Scientist: This site on an archaeal DUF5611 domain-containing protein mixes exposed hydrophobic side chains with lysines, arginines and an aspartate. A binder has to cover the greasy patches while giving the nearby charges partners or access to water.

The target sequence is: MVEYDVKKGWLKNIEGDLLEKMMKEIFGNVSKKGGALVSSYGVLETITVKLVGKDKLDVVTANKDGAMSDADILDSKRTLNKFVERATGFDTKARMKRAQAKAKEGKL

The starting minibinder, 79 residues long, is: NFKGPSSVEEFKEEIRKLLLMDESEALLILSKNFKEFMKFIDENLSEKQKKEIKKKLSKLFDEGDDIYEVFAEILKILQ

In silico complex, binder last:
């Protein structure tokens, strides 16, 4: 599970039905399961997304079984990153620097 | 955990394993094992490959980048 920060003031872009619509647009499918939204795309059998607190986006992925090409894996990861950028308001660069800081120090 | 590869093919497989991980997990493993990663690169790759890969890794850590694009670039350089 990866917990992404949502940029201050960005919540309006993902509240209500907007997150669901975004997932359908980017991944081509979406369904509701309990308090979460679920899509599948490429090598990702499930992409489970939940808005937590108004400022966090929880994303859980599960890979499909079987052999996967490097190109298919990369396409799936690129598409996932496109979704996260659009949903959170932080570009890939900003998110990676935030993740690196957390990994280096083992905290927030 | 990353233990430092002993061949170019083993190195490519380690990169493929990282490519399958979530980005934060991959970054953590890469960061924790950076010295072993650099040791292999310095000792086993051509000067051209070494220079190109180090440039990609420096950009990732200094400026941030898409870690999956960095892994894909490394795999291309090693072909």
């Amino acid at each position: 599970m990866v917990e992404y920060d949502v940029k201050k003031g960005w919540l309006k872009n993902i509240e209500g039905d907007l997150l669901e619509k975004m997932m359908k647009e980017i991944f081509g499918n979406v369904s509701k399961k309990g308090g979460a939204l679920v899509s599948s795309y490429g090598v990702l059998e499930t992409i489970t997304v939940k808005l937590v607190g108004k400022d966090k986006l929880d994303v859980v992925t599960a890979n499909k079984d079987g052999a996967m090409s490097d190109a298919d894996i990369l396409d799936s990861k690129r598409t996932l990153n496109k979704f996260v950028e659009r949903a959170t308001g932080f570009d890939t660069k900003a998110r990676m620097k935030r993740a690196q800081a957390k990994a280096k120090e083992g905290k927030l | 955990n990353f233990k430092g590869p002993s061949s170019v093919e083993e190195f490519k497989e380690e990169i493929r394993k990282l490519l399958l991980m979530d980005e934060s997990e991959a970054l953590l493993i890469l960061s924790k094992n950076f010295k072993e990663f650099m040791k292999f690169i310095d000792e086993n790759l051509s000067e051209k490959q070494k220079k190109e890969i180090k440039k990609k890794l420096s950009k990732l850590f200094d400026e941030g980048d898409d870690i999956y694009e960095v892994f894909a670039e490394i795999l291309k350089i090693l072909q």

How do they fit together?

Colleague: All the structures and binding effects here are predicted, not measured. Binder helices 1 and 4 meet target I73, L74 and K77, with salt bridges from binder R16 to target D70 and from binder E69 to target R78. In helix 2, E23 pairs with target R95, and L27 covers target M96, A99 and Q100. Loop residues D22 and D66 hydrogen-bond to target T61 and N81, respectively. Each candidate is compared with the parent sequence, the best binder so far.

Scientist: What happens with L28Y in helix 2 and D66Q in the loop before helix 4?

Colleague: The candidate ranks lower. Y28 only grazes target A103, where leucine has no steady contact. Q66 keeps the hydrogen bond to target N81 and adds another to T92. Losing a negative charge beside a basic surface may outweigh that, though the changes are not separated.

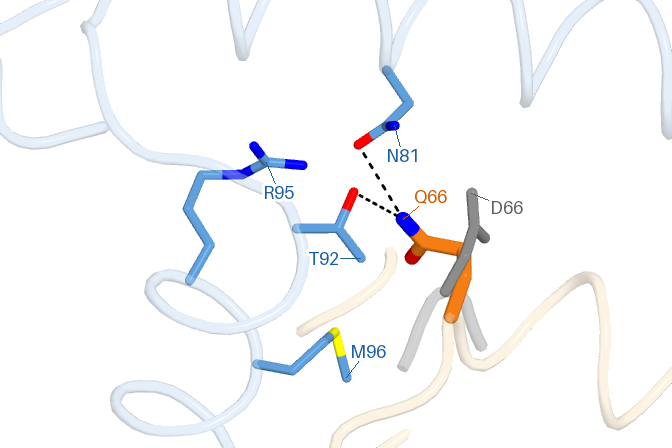
D66Q near target N81, T92, R95 and M96, with the old side chain gray, the new one orange and target residues blue. These views use one predicted model apiece and draw its polar contacts as dashes; the description keeps to bonds found in a majority of the models.

Scientist: And E23D and D66A, with I67M and L75V in helix 4?

Colleague: Predicted binding is weaker. The shorter D23 pairs with target K77 instead of R95, and A66 cannot make the hydrogen bond to target N81. M67 and V75 keep their predecessors' contacts, so the altered polar interactions are the likelier cause.

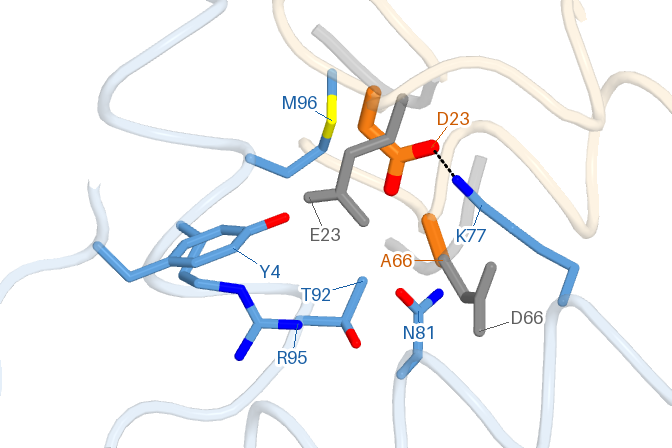
E23D and D66A near target K77, N81, T92 and R95.

Scientist: What about M21N, in the loop before helix 2, with E23P?

Colleague: It ranks far lower, and no reliable bound arrangement emerges. In the parent sequence, the M21 backbone bonds to target K77 and E23 pairs with target R95. Proline removes that charge and restricts the backbone, a plausible but unisolated cause.

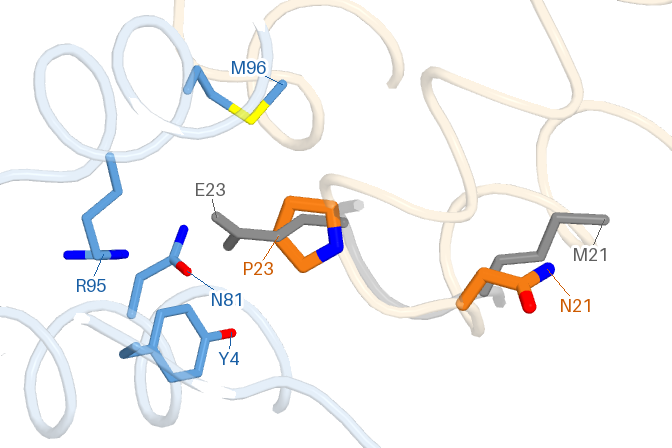
E23P and M21N with target Y4, N81, R95 and M96.

Scientist: How does D22W fare in that same loop?

Colleague: The modelled interaction gets weaker. Aspartate touches target V2 and hydrogen-bonds to T61. Tryptophan loses that bond while spreading over target V2, Y4, V59, V60, T61 and L80. The wider coverage apparently does not make up for a small, charged hydrogen-bond acceptor.

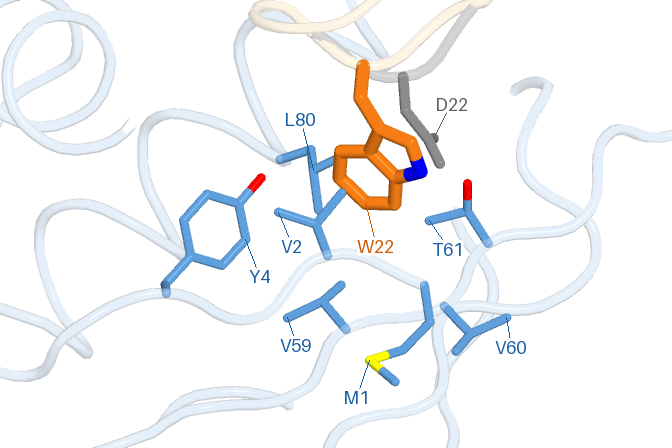
D22W among target V2, Y4, V59, V60, T61 and L80.

Scientist: Suppose the changes are L20W in helix 1 and D62Y in helix 3?

Colleague: That ranks lower. W20 keeps leucine's contacts with target I73 and K77 and also reaches V43, N63 and M68, while binder position 62 stays off the interface. Binder D22 loses its bond to target T61, so the bulky ring may disturb the neighboring loop.

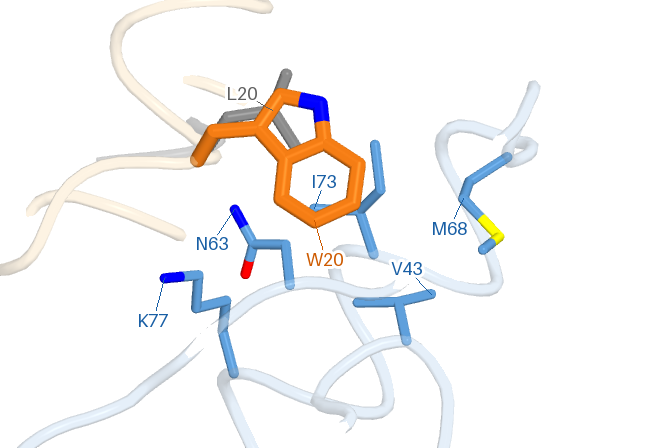
L20W beside target V43, N63, M68, I73 and K77.

Scientist: What do E23G and L27F do in helix 2?

Colleague: Predicted binding is far weaker. Glycine gives up the salt bridge to target R95 and the contact with M96. F27 still meets target M96 and Q100 but leaves A99, and binder D66 loses its bond to target N81. Either change could contribute.

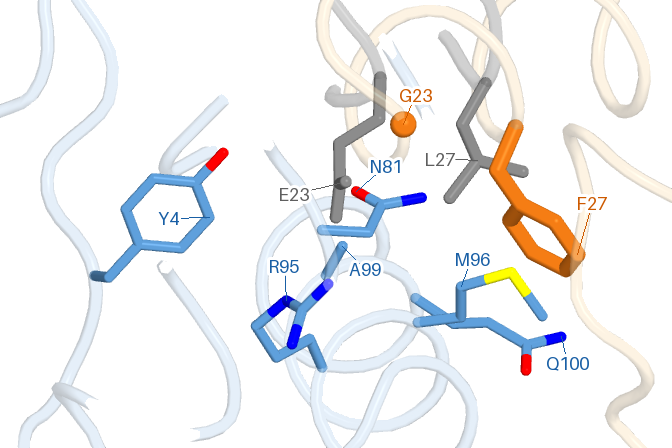
L27F and E23G near target R95, M96, A99 and Q100.

Scientist: And S24E alone, also in helix 2?

Colleague: It ranks far higher and becomes the parent sequence. Serine hardly reaches target V2, whereas glutamate rests against V2 and L108. Nearby, binder D22 bonds to the target M1 backbone, E23 bonds to target Y4, and L28 meets target L108. The longer side chain seems to help seat this whole stretch.

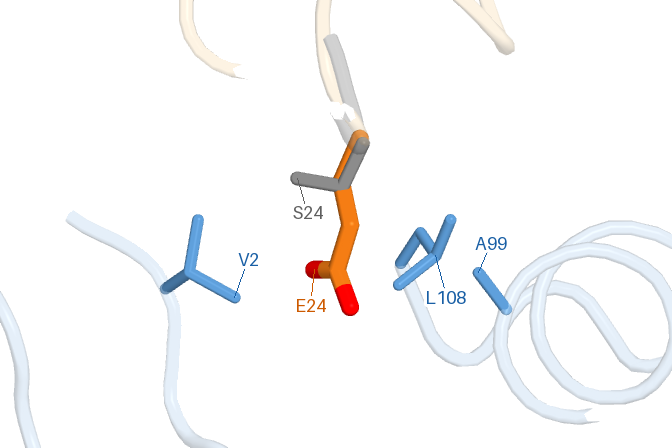
S24E with target V2, A99 and L108.

Scientist: What follows from R16M in helix 1, E63N and D66S in the loop before helix 4, and A72I within that helix?

Colleague: The candidate ranks far lower and cannot be placed on the target with confidence. The replaced residues supply salt bridges to target D70 and K93, a hydrogen bond to N81 and contact with L74. Removing so much polar pairing may be responsible.

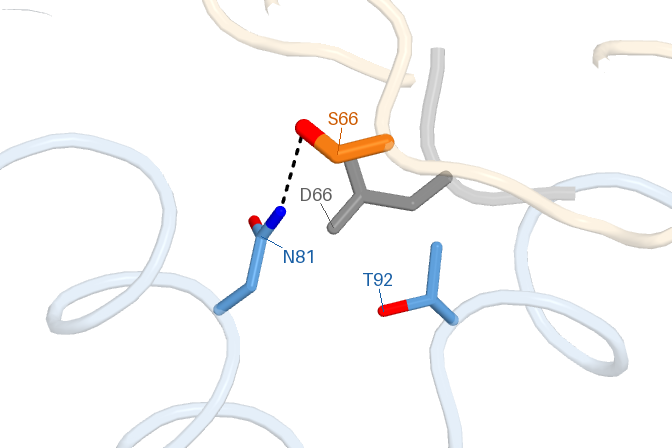
D66S with target N81 and T92.

Scientist: How about L19M in helix 1, F61Y in helix 3, and G64K and D65E in the following loop?

Colleague: Predicted binding is stronger, and all four are carried forward. M19 extends leucine's contact with target I73 to L74. Where glycine only skims the surface, K64 lies along target K93, M96, K97 and Q100 and hydrogen-bonds to Q100. Y61 and E65 remain marginal, so M19 and K64 look the likelier contributors, though neither is isolated.

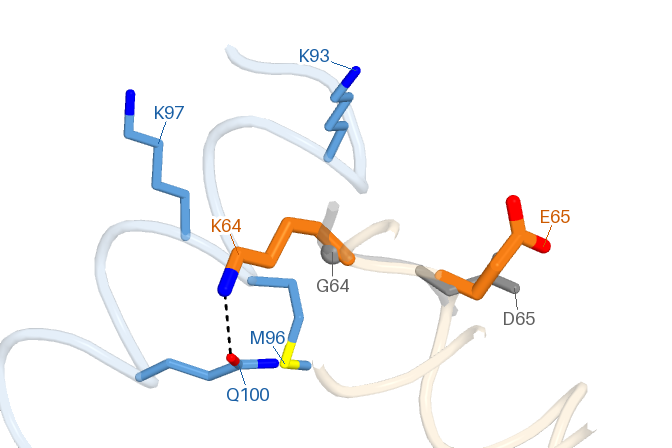
G64K and D65E near target K93, M96, K97 and Q100.

Scientist: What does L75Y do in helix 4?

Colleague: The modelled interaction gets weaker. Leucine scarcely meets target D70, while tyrosine presses against it and donates a hydrogen bond. Binder R16 loses its close fit against that aspartate and bonds to the target M68 backbone. The two binder residues may compete, but the contacts do not clearly explain the result.

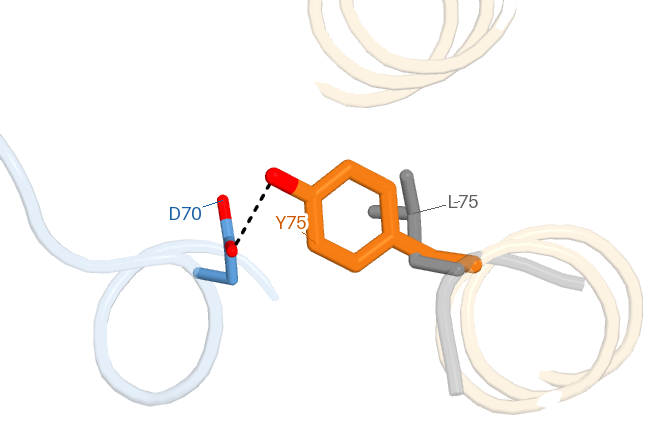
L75Y beside target D70.

Scientist: And E24V together with I67M?

Colleague: It ranks far lower. V24 sits against target R95, M96 and A99, abandoning V2, L108 and the salt bridge to K102 that glutamate now makes. M67 loses isoleucine's contact with target M96. Helix 2 may shift, since binder D22 and E23 also lose their bonds to target M1 and Y4.

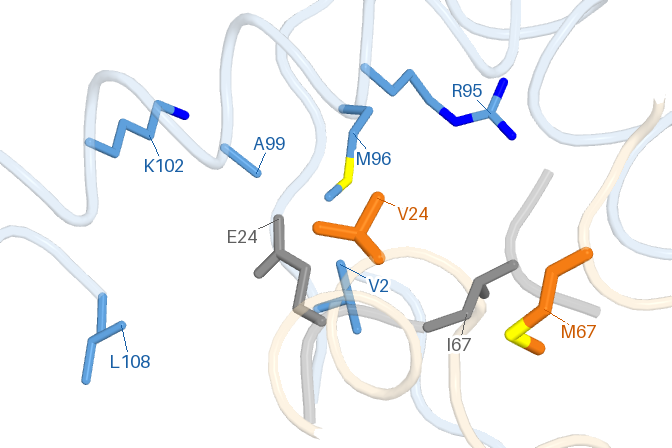
E24V and I67M near target V2, M96, K102 and L108.

Scientist: What about L27I and K64G, plus E69D and A72K in helix 4?

Colleague: Predicted binding is much weaker. I27 and K72 keep the same target partners. D69 retains the salt bridge to target R78 but no longer nestles against it, and G64 gives up lysine's broad contact and its bond to target Q100. Lost reach at those two positions may be the cost.

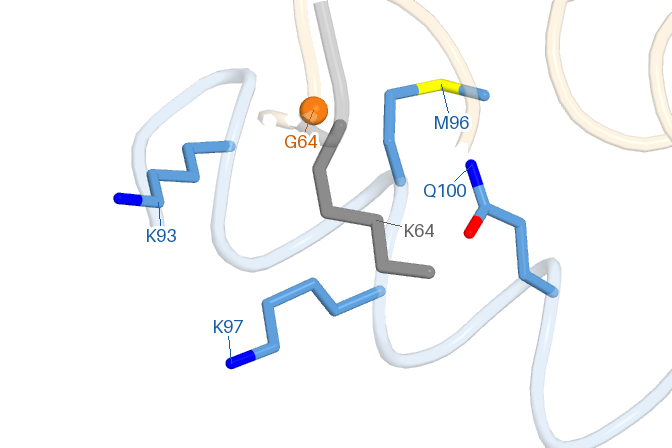
K64G with target K93, M96, K97 and Q100.

Scientist: How does D66H fare by itself?

Colleague: The modelled interaction gets far weaker. Histidine keeps contact with target T92 and adds M96, but loses the hydrogen bond to N81. Binder E23 also loses its bond to target Y4. This single change suggests that a compact carboxylate suits the polar patch near target R95.

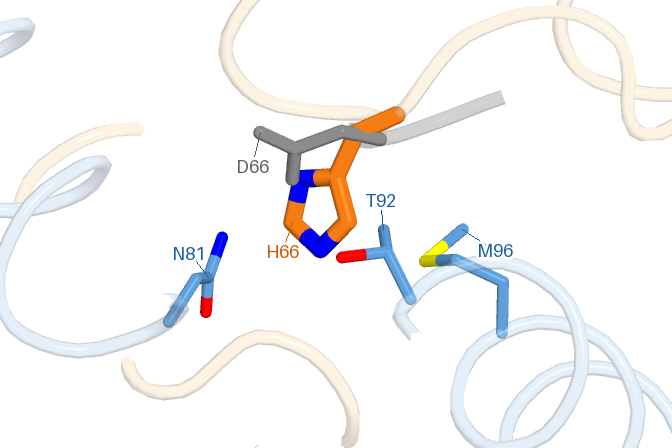
D66H beside target N81, T92 and M96.

Scientist: What if R16K and L20K accompany K64G and E69D?

Colleague: That candidate ranks far lower. K16 and D69 keep the salt bridges to target D70 and R78 but lose their snug fit, and G64 again sheds lysine's contacts. K20 still meets target I73, its backbone bonding to target K77 instead of N63. Conserving charge is apparently not enough in this combination.

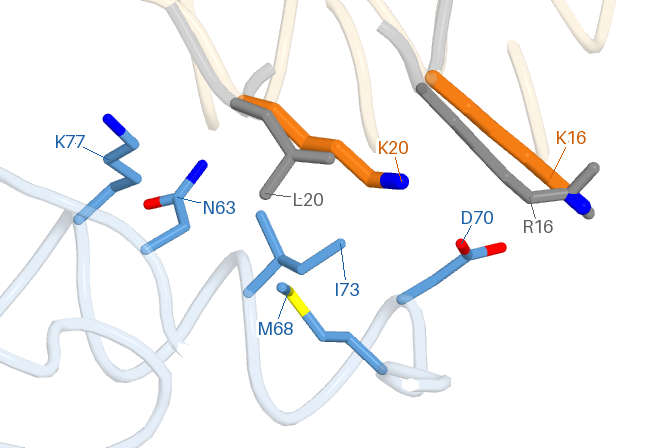
L20K and R16K near target N63, D70, I73 and K77.

Scientist: And L20K paired with the loop change E63G?

Colleague: It ranks higher, and both enter the parent sequence. K20 retains contact with target I73, and its backbone bonds to target K77 as well as N63. Binder E63 only brushes target K93, whereas G63 makes a backbone-to-backbone hydrogen bond with it, although binder K64 loses its contact there. Glycine's flexibility may allow this approach, but the credit belongs to the pair.

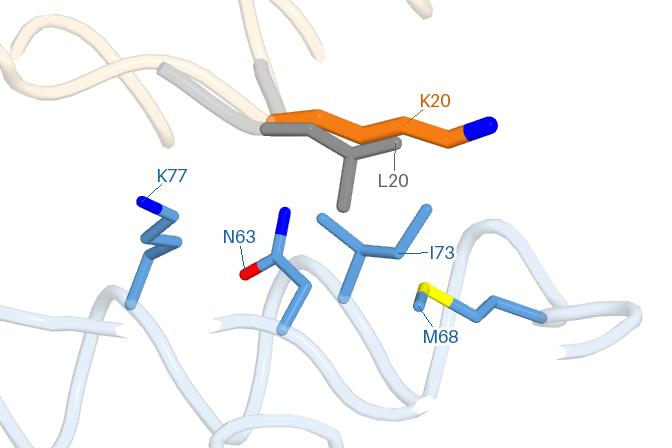
L20K with target N63, M68, I73 and K77.

Scientist: What comes of R16N and E24W?

Colleague: Predicted binding is far weaker. N16 loses the salt bridge to target D70. W24 keeps target V2, A99 and L108 and extends to E3 and Y4, but touches K102 without pairing with its charge. The added surface seems a poor trade for those salt bridges.

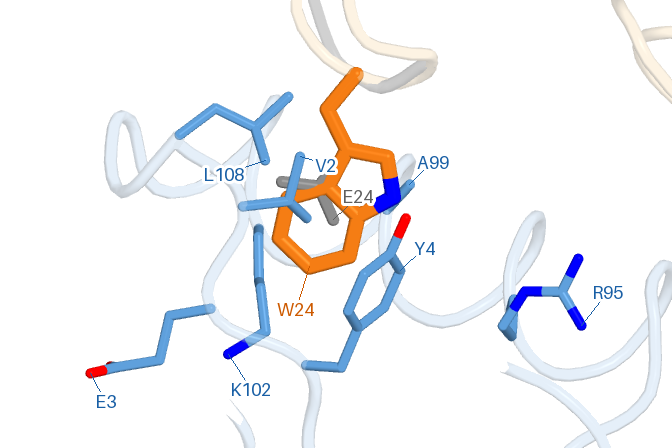
E24W among target V2, E3, Y4, A99, K102 and L108.

Scientist: How about M19L with E23M?

Colleague: The modelled interaction gets much weaker. L19 keeps target I73 but loses L74. M23 lies against target R95 and M96 without glutamate's salt bridge to R95 or hydrogen bonds to Y4 and N81. That polar network is probably the larger loss, though the reversion may contribute.

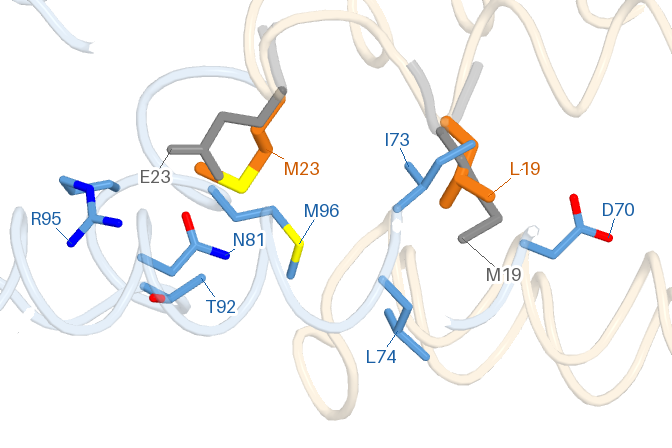
E23M and M19L near target I73, L74, N81, R95 and M96.

Scientist: And L27F with D66S?

Colleague: This ranks far lower. F27 stays on target M96 but trades A99 for Q100. Serine loses aspartate's hydrogen bond to target N81 and its salt bridge to R95. Binder E23 and E24 also lose target Y4 and L108, respectively, suggesting that the disturbance spreads.

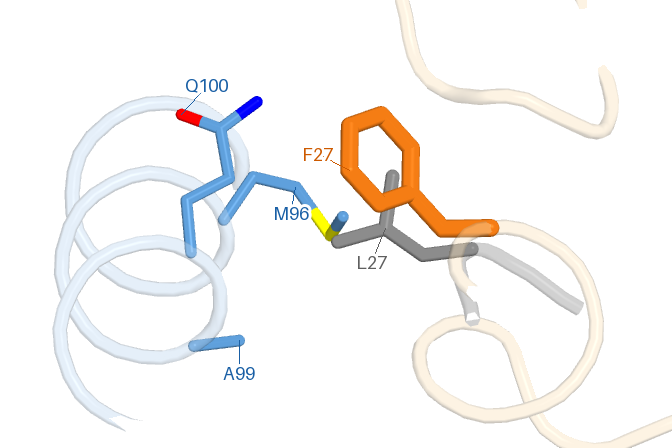
L27F beside target M96, A99 and Q100.

Scientist: What about E65A in the loop, with Y68E, A72E and L75I in helix 4?

Colleague: The candidate ranks far lower, with no dependable model of the complex. In the parent sequence, E65 is peripheral, Y68 lies against target K77 and N81, A72 meets target L74, and L75 meets target D70. Removing the ring and putting a charge beside a leucine could both hurt, but the cause is unresolved.

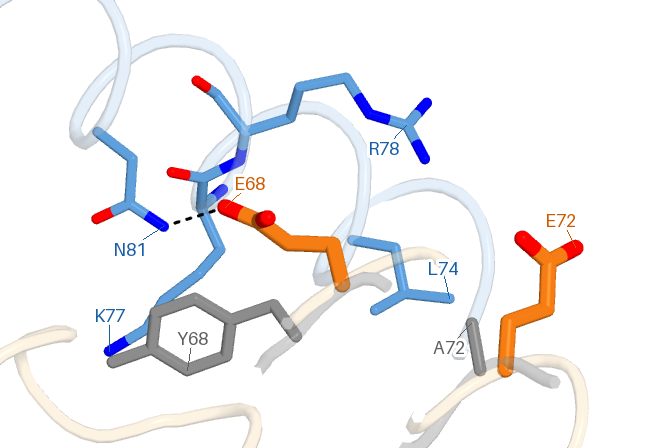
Y68E and A72E with target L74, K77, R78 and N81.

Scientist: Which design ranks highest overall?

Colleague: The one carrying L19M, L20K, S24E, F61Y, E63G, G64K and D65E. Its predicted binding is far stronger than the starting design's, and its interface is modelled with confidence.

Its sequence is: NFKGPSSVEEFKEEIRKLMKMDEEEALLILSKNFKEFMKFIDENLSEKQKKEIKKKLSKLYDGKEDIYEVFAEILKILQ

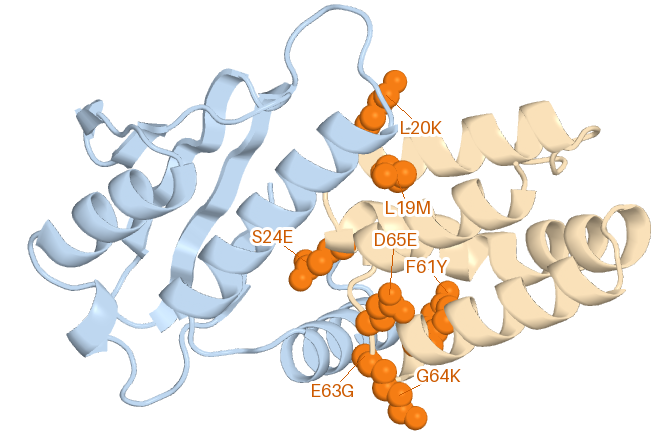
The whole final complex, with the target pale blue, the binder pale orange and side chains that differ from the start as orange spheres.

Scientist: So what does this target want from a binder?

Colleague: The predictions favor acidic side chains of suitable length at the binder's polar anchors: D22 for target M1 and T61, E23 for target Y4, N81 and R95, E24 for target V2, K102 and L108, and D66 for target N81 and R95. Single changes support positions 22, 24 and 66, while the case for the others rests on combinations and contacts.

Around these, the favored design pairs R16 with target D70 and E69 with target R78. Binder M19, K20 and A72 cover target I73 and L74, aromatic Y68 lies along target K77, and binder leucines 27, 28 and 60 cover target M96, A99 and L108. The loop after helix 3 appears to benefit from glycine at 63 and lysine at 64.

The predictions argue against neutralizing the acidic anchors, shortening E23, or introducing large aromatics at binder positions 20, 22, 24, 27 and 75. At this site, extra contact tends not to pay when it displaces a well-placed polar interaction.